Target, the protein-export chaperone SecB from Bacteroidota: MNIQLKEWRVKNLSCASKQEEMIDVPSDDNKKFQLSFGHAFSNENAKEFFLGFKIGIVEKTFDLELEIIFVFETDSEIDEGFKDSAFLKINAPAIAFPYIRSYISNLTLQSGYPPIILPSINFVALNESKNN

Starting design, a 93-residue minibinder: MKKFKFEFEENGVKVTLKLYISDDGDYFIIEKEFEKEENGKTIKIEITDINKDKEEVEELIDFLEKKDPEEVLKEFMKNKLFRSTLEELVKKN

Structure prediction before any mutation:
Amino acid sequence: MNIQLKEWRVKNLSCASKQEEMIDVPSDDNKKFQLSFGHAFSNENAKEFFLGFKIGIVEKTFDLELEIIFVFETDSEIDEGFKDSAFLKINAPAIAFPYIRSYISNLTLQSGYPPIILPSINFVALNESKNN
Amino acid sequence: MKKFKFEFEENGVKVTLKLYISDDGDYFIIEKEFEKEENGKTIKIEITDINKDKEEVEELIDFLEKKDPEEVLKEFMKNKLFRSTLEELVKKN
């Protein structure tokens, strides 16, 4: 089975400035990173599945939220085993994530903030860590 | 990793919740699996939340120790993930 990214779309985006806290000392304690991603598909003769990401970033001078959907096509029909497949758990997220990293980096740079560069995510290691 | 698994069914939707808490307490992973049958289709949605925030990990552990497991499941079902959006995309195909 092969998968191919068909299209993607930003579903929700906010990037809003905020004042630094009045109480002293810039601290990295106020920075947060949240990541959610999800898959959706049907087993009924489908050759298409969806992968969504929701990213939340809290910085000292701004907050950023992004919701983005990717559409993938398969070259064969999706079956019951697909939910546990490497195509879904590893390959699709690995294809999609560079687009998200680039989007956020460009958005923050062009918005007058220090550019945020998301770290690389090893989806193989992520899935393997859940087995230990 | 500490692992927890909860399964239940609500309104014809089979739900599996898997929680993974890192040994050092620095992060957790929540996997939510939803499966339902509608108009002869089997629709499957899986959502993974990764949270690297030590305070939130501590709150999660405290919550798990003090709450009825069913209340825990209800709380994690209320998150801001785009389950309904993904479900609608699948239904249109």
């Amino acid at each position: 089975m092969n998968i191919q990214l068909k299209e993607w779309r930003v579903k929700n985006l906010s990037c809003a400035s905020k004042q630094e806290e009045m109480i002293d000392v810039p601290s990295d304690d106020n920075k947060k990173f949240q990541l959610s991603f999800g898959h959706a598909f049907s087993n009924e003769n489908a050759k298409e599945f969806f992968l969504g990401f929701k990213i939340g970033i809290v910085e000292k001078t701004f907050d950023l939220e992004l919701e983005i959907i990717f559409v993938f096509e398969t070259d064969s029909e999706i079956d019951e085993g697909f939910k546990d497949s490497a195509f879904l758990k590893i390959n699709a997220p690995a294809i999609a994530f560079p687009y998200i990293r680039s989007y956020i980096s460009n958005l923050t740079l062009q918005s007058g903030y220090p550019p945020i560069i998301l770290p690389s995510i090893n989806f193989v290691a992520l899935n393997e860590s859940k087995n230990n | 990793m500490k692992k927890f698994k909860f399964e239940f069914e609500e309104n014809g939707v089979k739900v599996t919740l898997k929680l993974y808490i890192s040994d050092d307490g620095d992060y957790f992973i929540i996997e939510k699996e939803f499966e339902k049958e509608e108009n002869g289709k089997t629709i499957k949605i899986e959502i993974t939340d990764i949270n690297k925030d030590k305070e939130e990990v501590e709150e999660l552990i405290d919550f798990l120790e003090k709450k009825d497991p069913e209340e825990v499941l209800k709380e994690f079902m209320k998150n801001k993930l785009f389950r309904s959006t993904l479900e609608e995309l699948v239904k249109k195909n």

The site centres on a target strand running from Leu35 to Ser42. The binder's fourth strand pairs with it through backbone hydrogen bonds, while the binder's third helix lies across the adjoining sheet, near target Ala40, Phe50 and Ile69. Around the edges, the binder meets charged target residues such as Glu80 and Lys89, and the end of the target chain near Lys130. All structures and effects on binding described here come from computational prediction, not laboratory measurement.

Each step makes one mutation in the parent sequence, meaning the best design so far.

## Step 1: Position 85

Phenylalanine in place of Thr85 is predicted to be strongly beneficial. The threonine, on the binder's third helix, only grazes target Lys11. The phenyl ring instead settles against target Gly38, His39, Ala40, Phe50, Leu51, Gly52 and Ile69. Glycine and alanine leave room above a sheet, so the likely gain comes from filling a hollow with a larger nonpolar group.

The binder also repositions: its Glu35 and Lys41 gain salt bridges to target Lys83 and Glu44, respectively, while its Phe82 leaves target Gly52 and Phe53. This variant becomes the parent sequence.

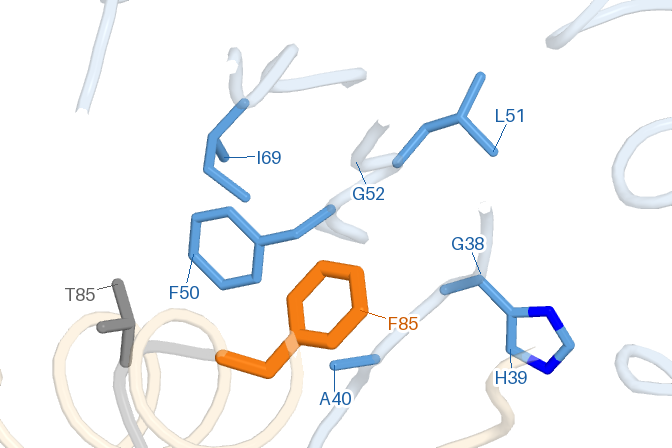
Phenylalanine (orange) in place of Thr85 (gray), with target residues in blue, including Gly38, Ala40, Phe50, Gly52 and Ile69. The close-ups each come from a single predicted structure, whose polar contacts are dashed; the description keeps to bonds found in a majority of the models.

## Step 2: Position 81

Aspartate in place of Leu81 is predicted to be strongly deleterious. One helical turn from Phe85, the leucine covers target Ser36, Phe37, Gly52, Phe53 and Glu67. Aspartate keeps no lasting contact, and the binder moves, losing hydrogen bonds to target Ser42 and Asn43. Lost nonpolar packing is the probable cause, perhaps compounded by repulsion from target Glu67. Leu81 stays.

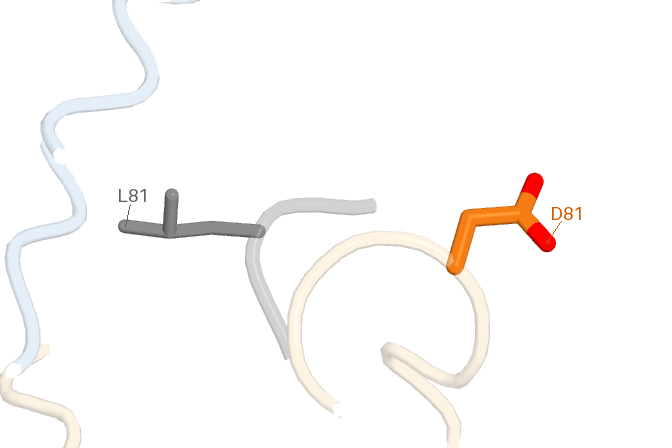
Aspartate in place of Leu81, with the old binder overlaid on the new pose and no target residue near enough to draw.

## Step 3: Position 48

With leucine in place of Thr48, the predicted effect is neutral. Both residues, on the binder's pairing strand, touch target Phe37 and hydrogen-bond to it through the backbone. Leucine also reaches target Lys130, while binder Glu46 loses a hydrogen bond to target His39. The preserved strand pairing may matter more than either change. Thr48 is retained.

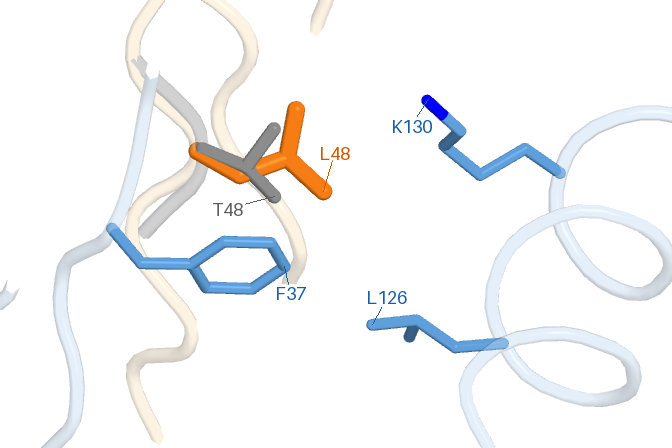
Leucine in place of Thr48, beside target Phe37, Leu126 and Lys130.

## Step 4: Position 85

Tyrosine in place of Phe85 is predicted to be deleterious. The ring keeps most of its neighbours, and the added hydroxyl hydrogen-bonds to the backbone of target Gly38, His39 and Gly52. However, contact with target Leu51 disappears, and binder Leu89 comes away from target Ala40.

New hydrogen bonds need not be a net gain, because a buried hydroxyl must give up its bonds to water. That cost, or the extra length in a snug space, may explain the result. Phe85 remains.

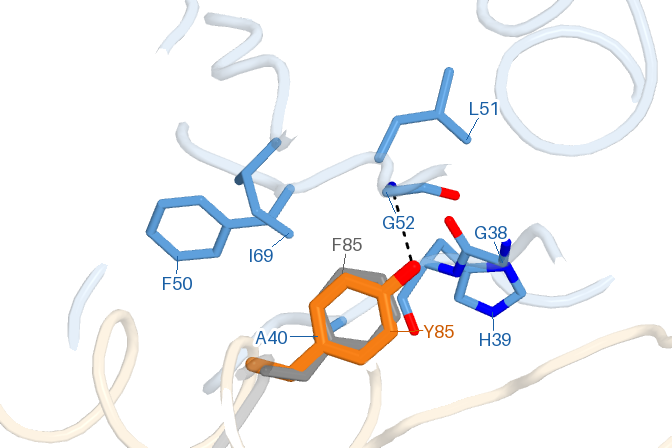
Tyrosine in place of Phe85, among target residues including Gly38, His39, Ala40, Phe50 and Gly52.

## Step 5: Position 87

Leucine in place of Glu87 is predicted to be neutral. The glutamate, on the third helix, forms a salt bridge with target Lys11, whereas leucine finds no consistent partner. Ion pairs near water often contribute little, since each charge is well solvated alone, and this may be such a pair. The parent sequence is unchanged.

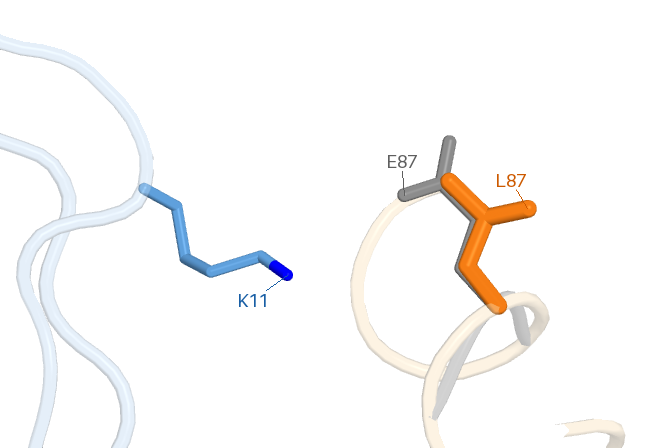
Leucine in place of Glu87, with target Lys11.

## Step 6: Position 1

For serine in place of Met1, the prediction is neutral. Methionine rests against target Ser129 and shares a backbone hydrogen bond with target Asn132, which serine merely brushes. Binder Lys3 also loses its hydrogen bond to target Lys130, and binder Glu35 its salt bridge to target Lys83. These peripheral contacts appear dispensable, but with nothing gained, Met1 stays.

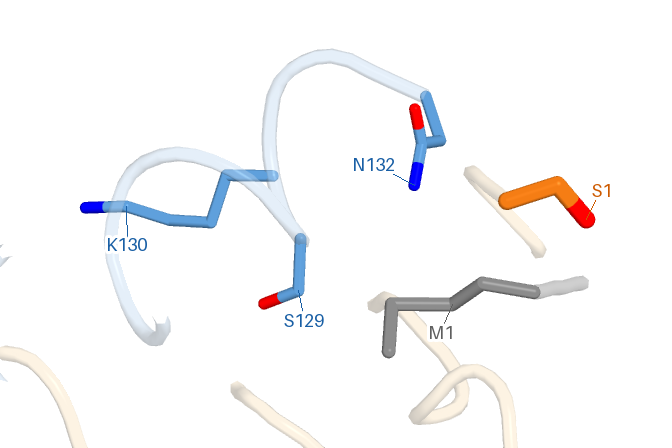
Serine in place of Met1, near target Ser129, Lys130 and Asn132.

## Step 7: Position 52

Glutamine in place of Lys52 leaves predicted binding essentially unchanged. The lysine extends from a binder loop to lie against target Asn30, and glutamine makes only glancing contact there. Neither the positive charge nor the closer fit seems important. The mutation is not carried forward.

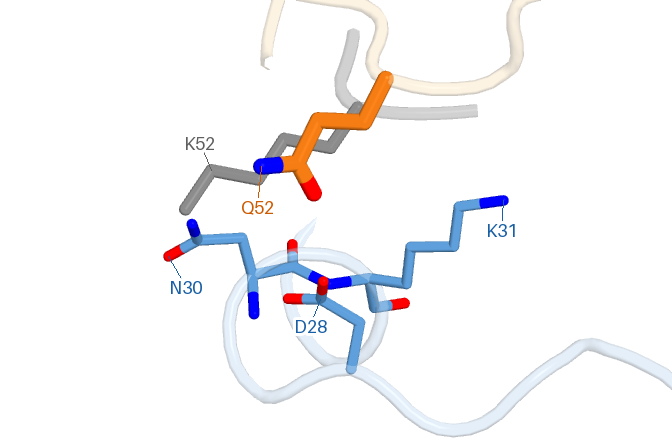
Glutamine in place of Lys52, with target Asp28, Asn30 and Lys31.

## Step 8: Position 52

Histidine in place of Lys52 is predicted to be neutral as well. Its ring skims target Asn30, Lys31 and Phe33 without reproducing lysine's firmer contact with Asn30. Three quite different side chains fare alike, suggesting that this loop position bears little load. Lysine is kept.

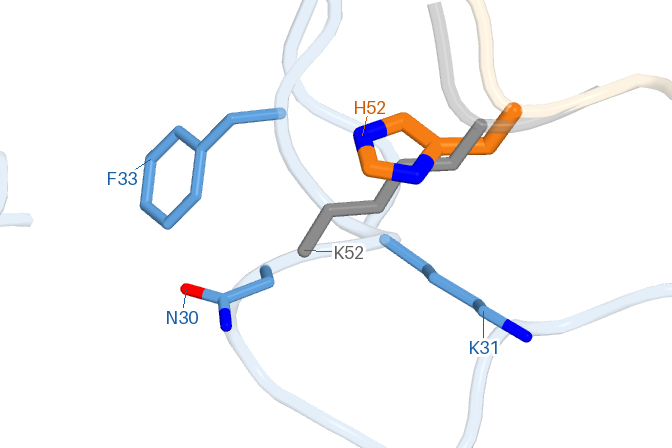
Histidine in place of Lys52, near target Asn30, Lys31 and Phe33.

## Step 9: Position 24

Lysine in place of Asp24 is predicted to be beneficial. The aspartate, in a binder loop, has no persistent target contact, but the longer lysine reaches Ser129 in the target's last helix. Contacts around target Lys130 reorganize: it gains salt bridges with binder Glu33 and Glu46, while losing a salt bridge with Glu31, packing with Ile29 and a hydrogen bond from Lys3. Binder Lys52 also gains a hydrogen bond to the backbone of target Asn30.

The benefit could arise from the direct contact, the charge reversal or this wider rearrangement, and the contacts do not separate them. The parent sequence now carries Lys24 and Phe85.

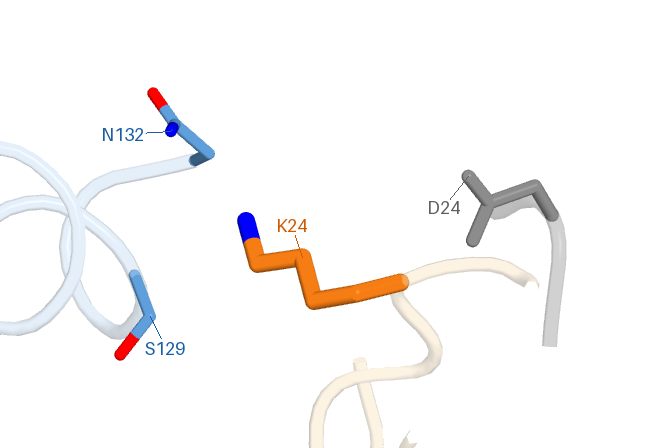
Lysine in place of Asp24, with target Ser129 and Asn132 and the old binder overlaid on the new pose.

## Step 10: Position 81

Serine in place of Leu81 is predicted to be strongly deleterious. Leucine's contacts with target Ser36, Phe37, Gly52 and Glu67 vanish, and serine establishes none reliably. The binder shifts, bringing its Phe82 onto target Ser36 and Phe37, which does not make up the loss.

Because serine is uncharged, repulsion cannot explain both this result and step 2. The more likely shared cause is removal of a bulky hydrophobic side chain. Leu81 is retained.

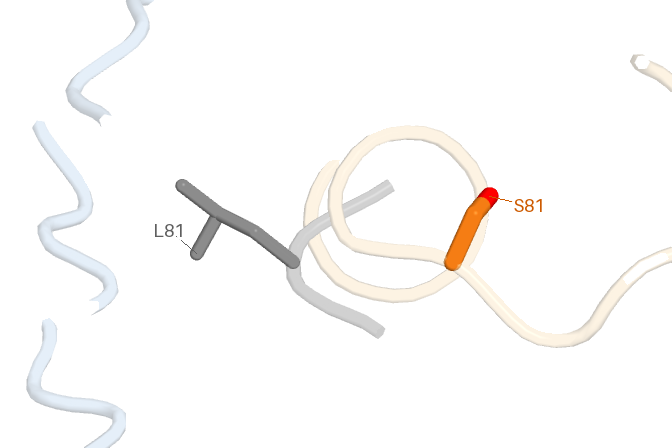
Serine in place of Leu81, with the old binder superimposed on the new pose and no target residue close enough to show.

## Step 11: Position 41

A neutral outcome is predicted for threonine in place of Lys41. At the start of the pairing strand, lysine forms a salt bridge with target Glu44. Threonine stays against that glutamate and hydrogen-bonds to it, so one polar interaction plausibly substitutes for another. Lys41 stays.

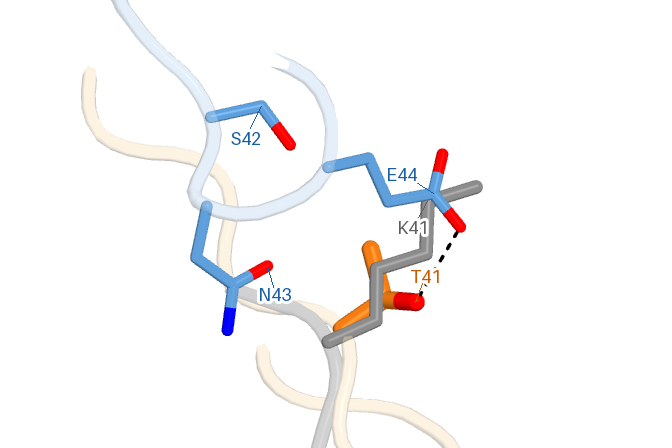
Threonine in place of Lys41, beside target Ser42, Asn43 and Glu44.

## Step 12: Position 48

Tyrosine in place of Thr48 is predicted to be neutral. It preserves the packing and backbone bond with target Phe37 and adds a hydrogen bond to target Lys89. As with leucine here, reaching a flexible lysine brings no evident advantage, consistent with a position that works mainly through its backbone. The parent sequence keeps threonine.

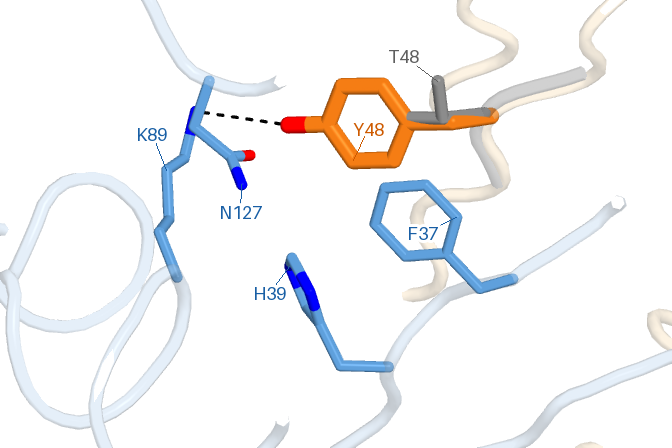
Tyrosine in place of Thr48, with target Phe37, His39, Lys89 and Asn127.

## Step 13: Position 46

Putting tyrosine in place of Glu46 has a neutral predicted effect. Glutamate, on the pairing strand, forms salt bridges with target Lys89 and Lys130 and a side-chain hydrogen bond with His39. Tyrosine gives these up and lies against target His39, Phe41 and Lys83, with the backbone bond to His39 intact. Aromatic packing may offset the lost polar contacts. Glu46 remains.

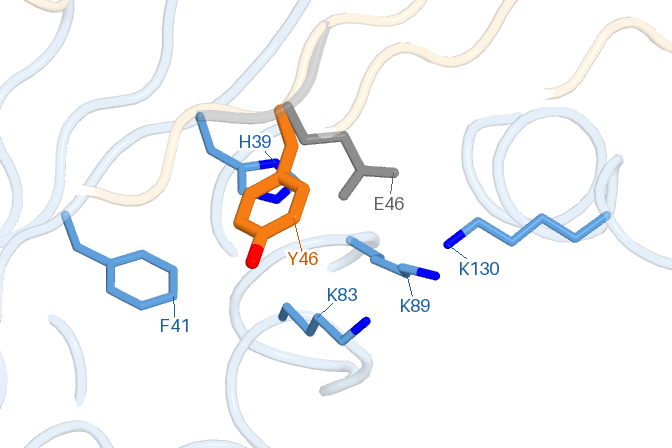
Tyrosine in place of Glu46, among target His39, Phe41, Lys83, Lys89 and Lys130.

## Step 14: Position 49

Alanine in place of Asp49 is predicted to be neutral. This strand residue loses its hydrogen bond to target Ser36, leaving only faint contact with Leu35 and Ser36. Elsewhere, binder Lys80 meets target Lys54, and binder Glu33 loses its salt bridge to target Lys130. The aspartate's hydrogen bond appears nonessential, though alanine is not adopted.

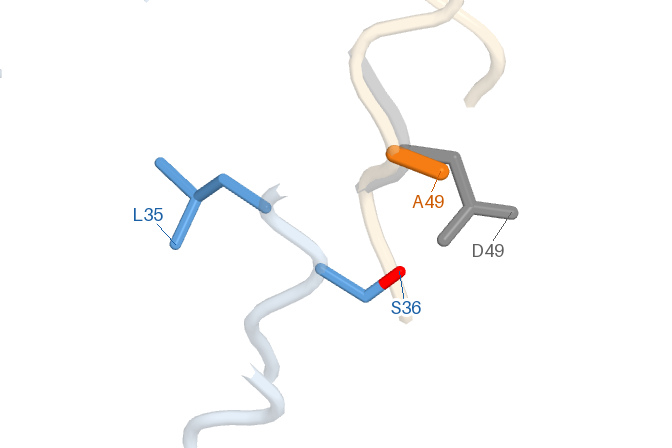
Alanine in place of Asp49, next to target Leu35 and Ser36.

## Step 15: Position 85

With leucine in place of Phe85, the outcome is predicted to be neutral. Leucine still contacts target Gly38, His39, Ala40, Phe50 and Ile69, though no longer Leu51 or Gly52. An aromatic ring therefore seems unnecessary. Taken with threonine and tyrosine, this suggests that the hollow prefers a sizeable, wholly nonpolar side chain. Phe85 stays in the parent sequence.

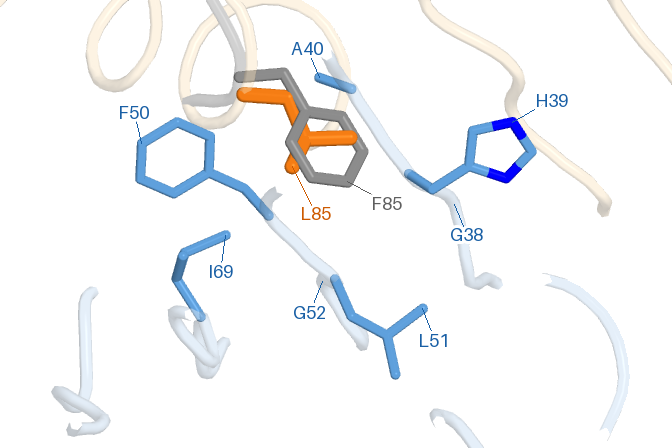
Leucine in place of Phe85, among target residues including Gly38, His39, Ala40, Phe50 and Ile69.

## Step 16: Position 44

Isoleucine in place of Lys44 is predicted to make no appreciable difference. The salt bridge to target Glu80 goes, as does a hydrogen bond from binder Thr42 to target Ser42. Isoleucine, which generally suits strands, maintains the packing and backbone bond with target Phe41, and these apparently suffice. Lys44 is kept.

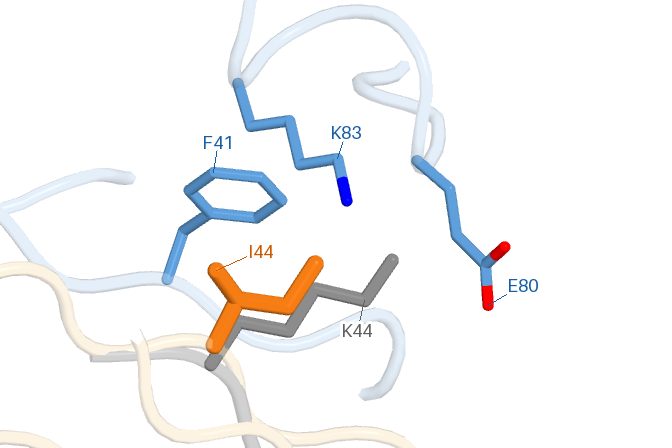
Isoleucine in place of Lys44, with target Phe41, Glu80 and Lys83.

## Step 17: Position 31

Tryptophan in place of Glu31 is predicted to be neutral. From the binder's third strand, glutamate hydrogen-bonds to target Ser129 and touches Lys130. Tryptophan lies against both but lacks the hydrogen bond. Extra bulk probably buys little at this edge of the site, and the mutation is not kept.

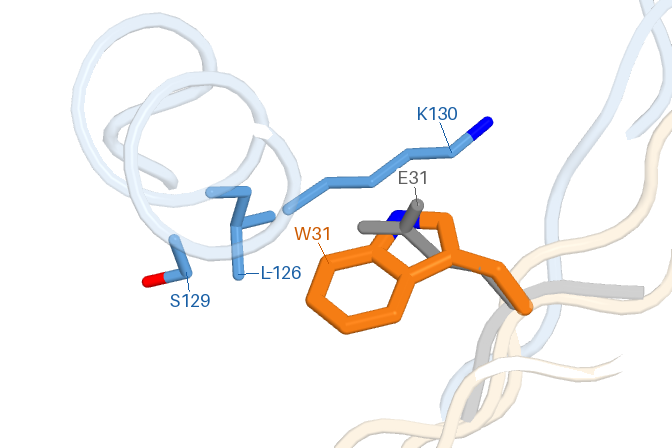
Tryptophan in place of Glu31, near target Leu126, Ser129 and Lys130.

## The best design and what the target favors

The best design overall has phenylalanine in place of Thr85 and lysine in place of Asp24. It is predicted to be far better than the start, and its interface is modelled with confidence.

Final sequence: MKKFKFEFEENGVKVTLKLYISDKGDYFIIEKEFEKEENGKTIKIEITDINKDKEEVEELIDFLEKKDPEEVLKEFMKNKLFRSFLEELVKKN

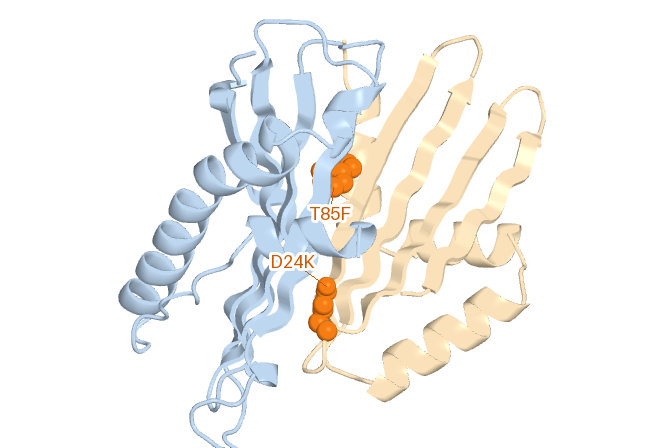
The final complex, with the target in pale blue, the binder in pale orange and the changed side chains, Lys24 and Phe85, as orange spheres.

Above all, the predictions favor hydrophobic anchors on the binder's third helix: leucine at position 81, against target Ser36, Phe37 and Gly52, and phenylalanine or leucine at 85, over target Gly38, Ala40, Phe50 and Ile69. They also favor lysine over aspartate at binder position 24, beside target Ser129.

Along the binder's fourth strand, positions 44, 46 and 48 accept the side chains tried while keeping their backbone bonds to the target, so that pairing seems worth preserving. Individual peripheral salt bridges and hydrogen bonds can often be traded with little predicted effect. The choices to avoid, according to the predictions, are small polar or acidic residues at binder position 81, and threonine or tyrosine at 85.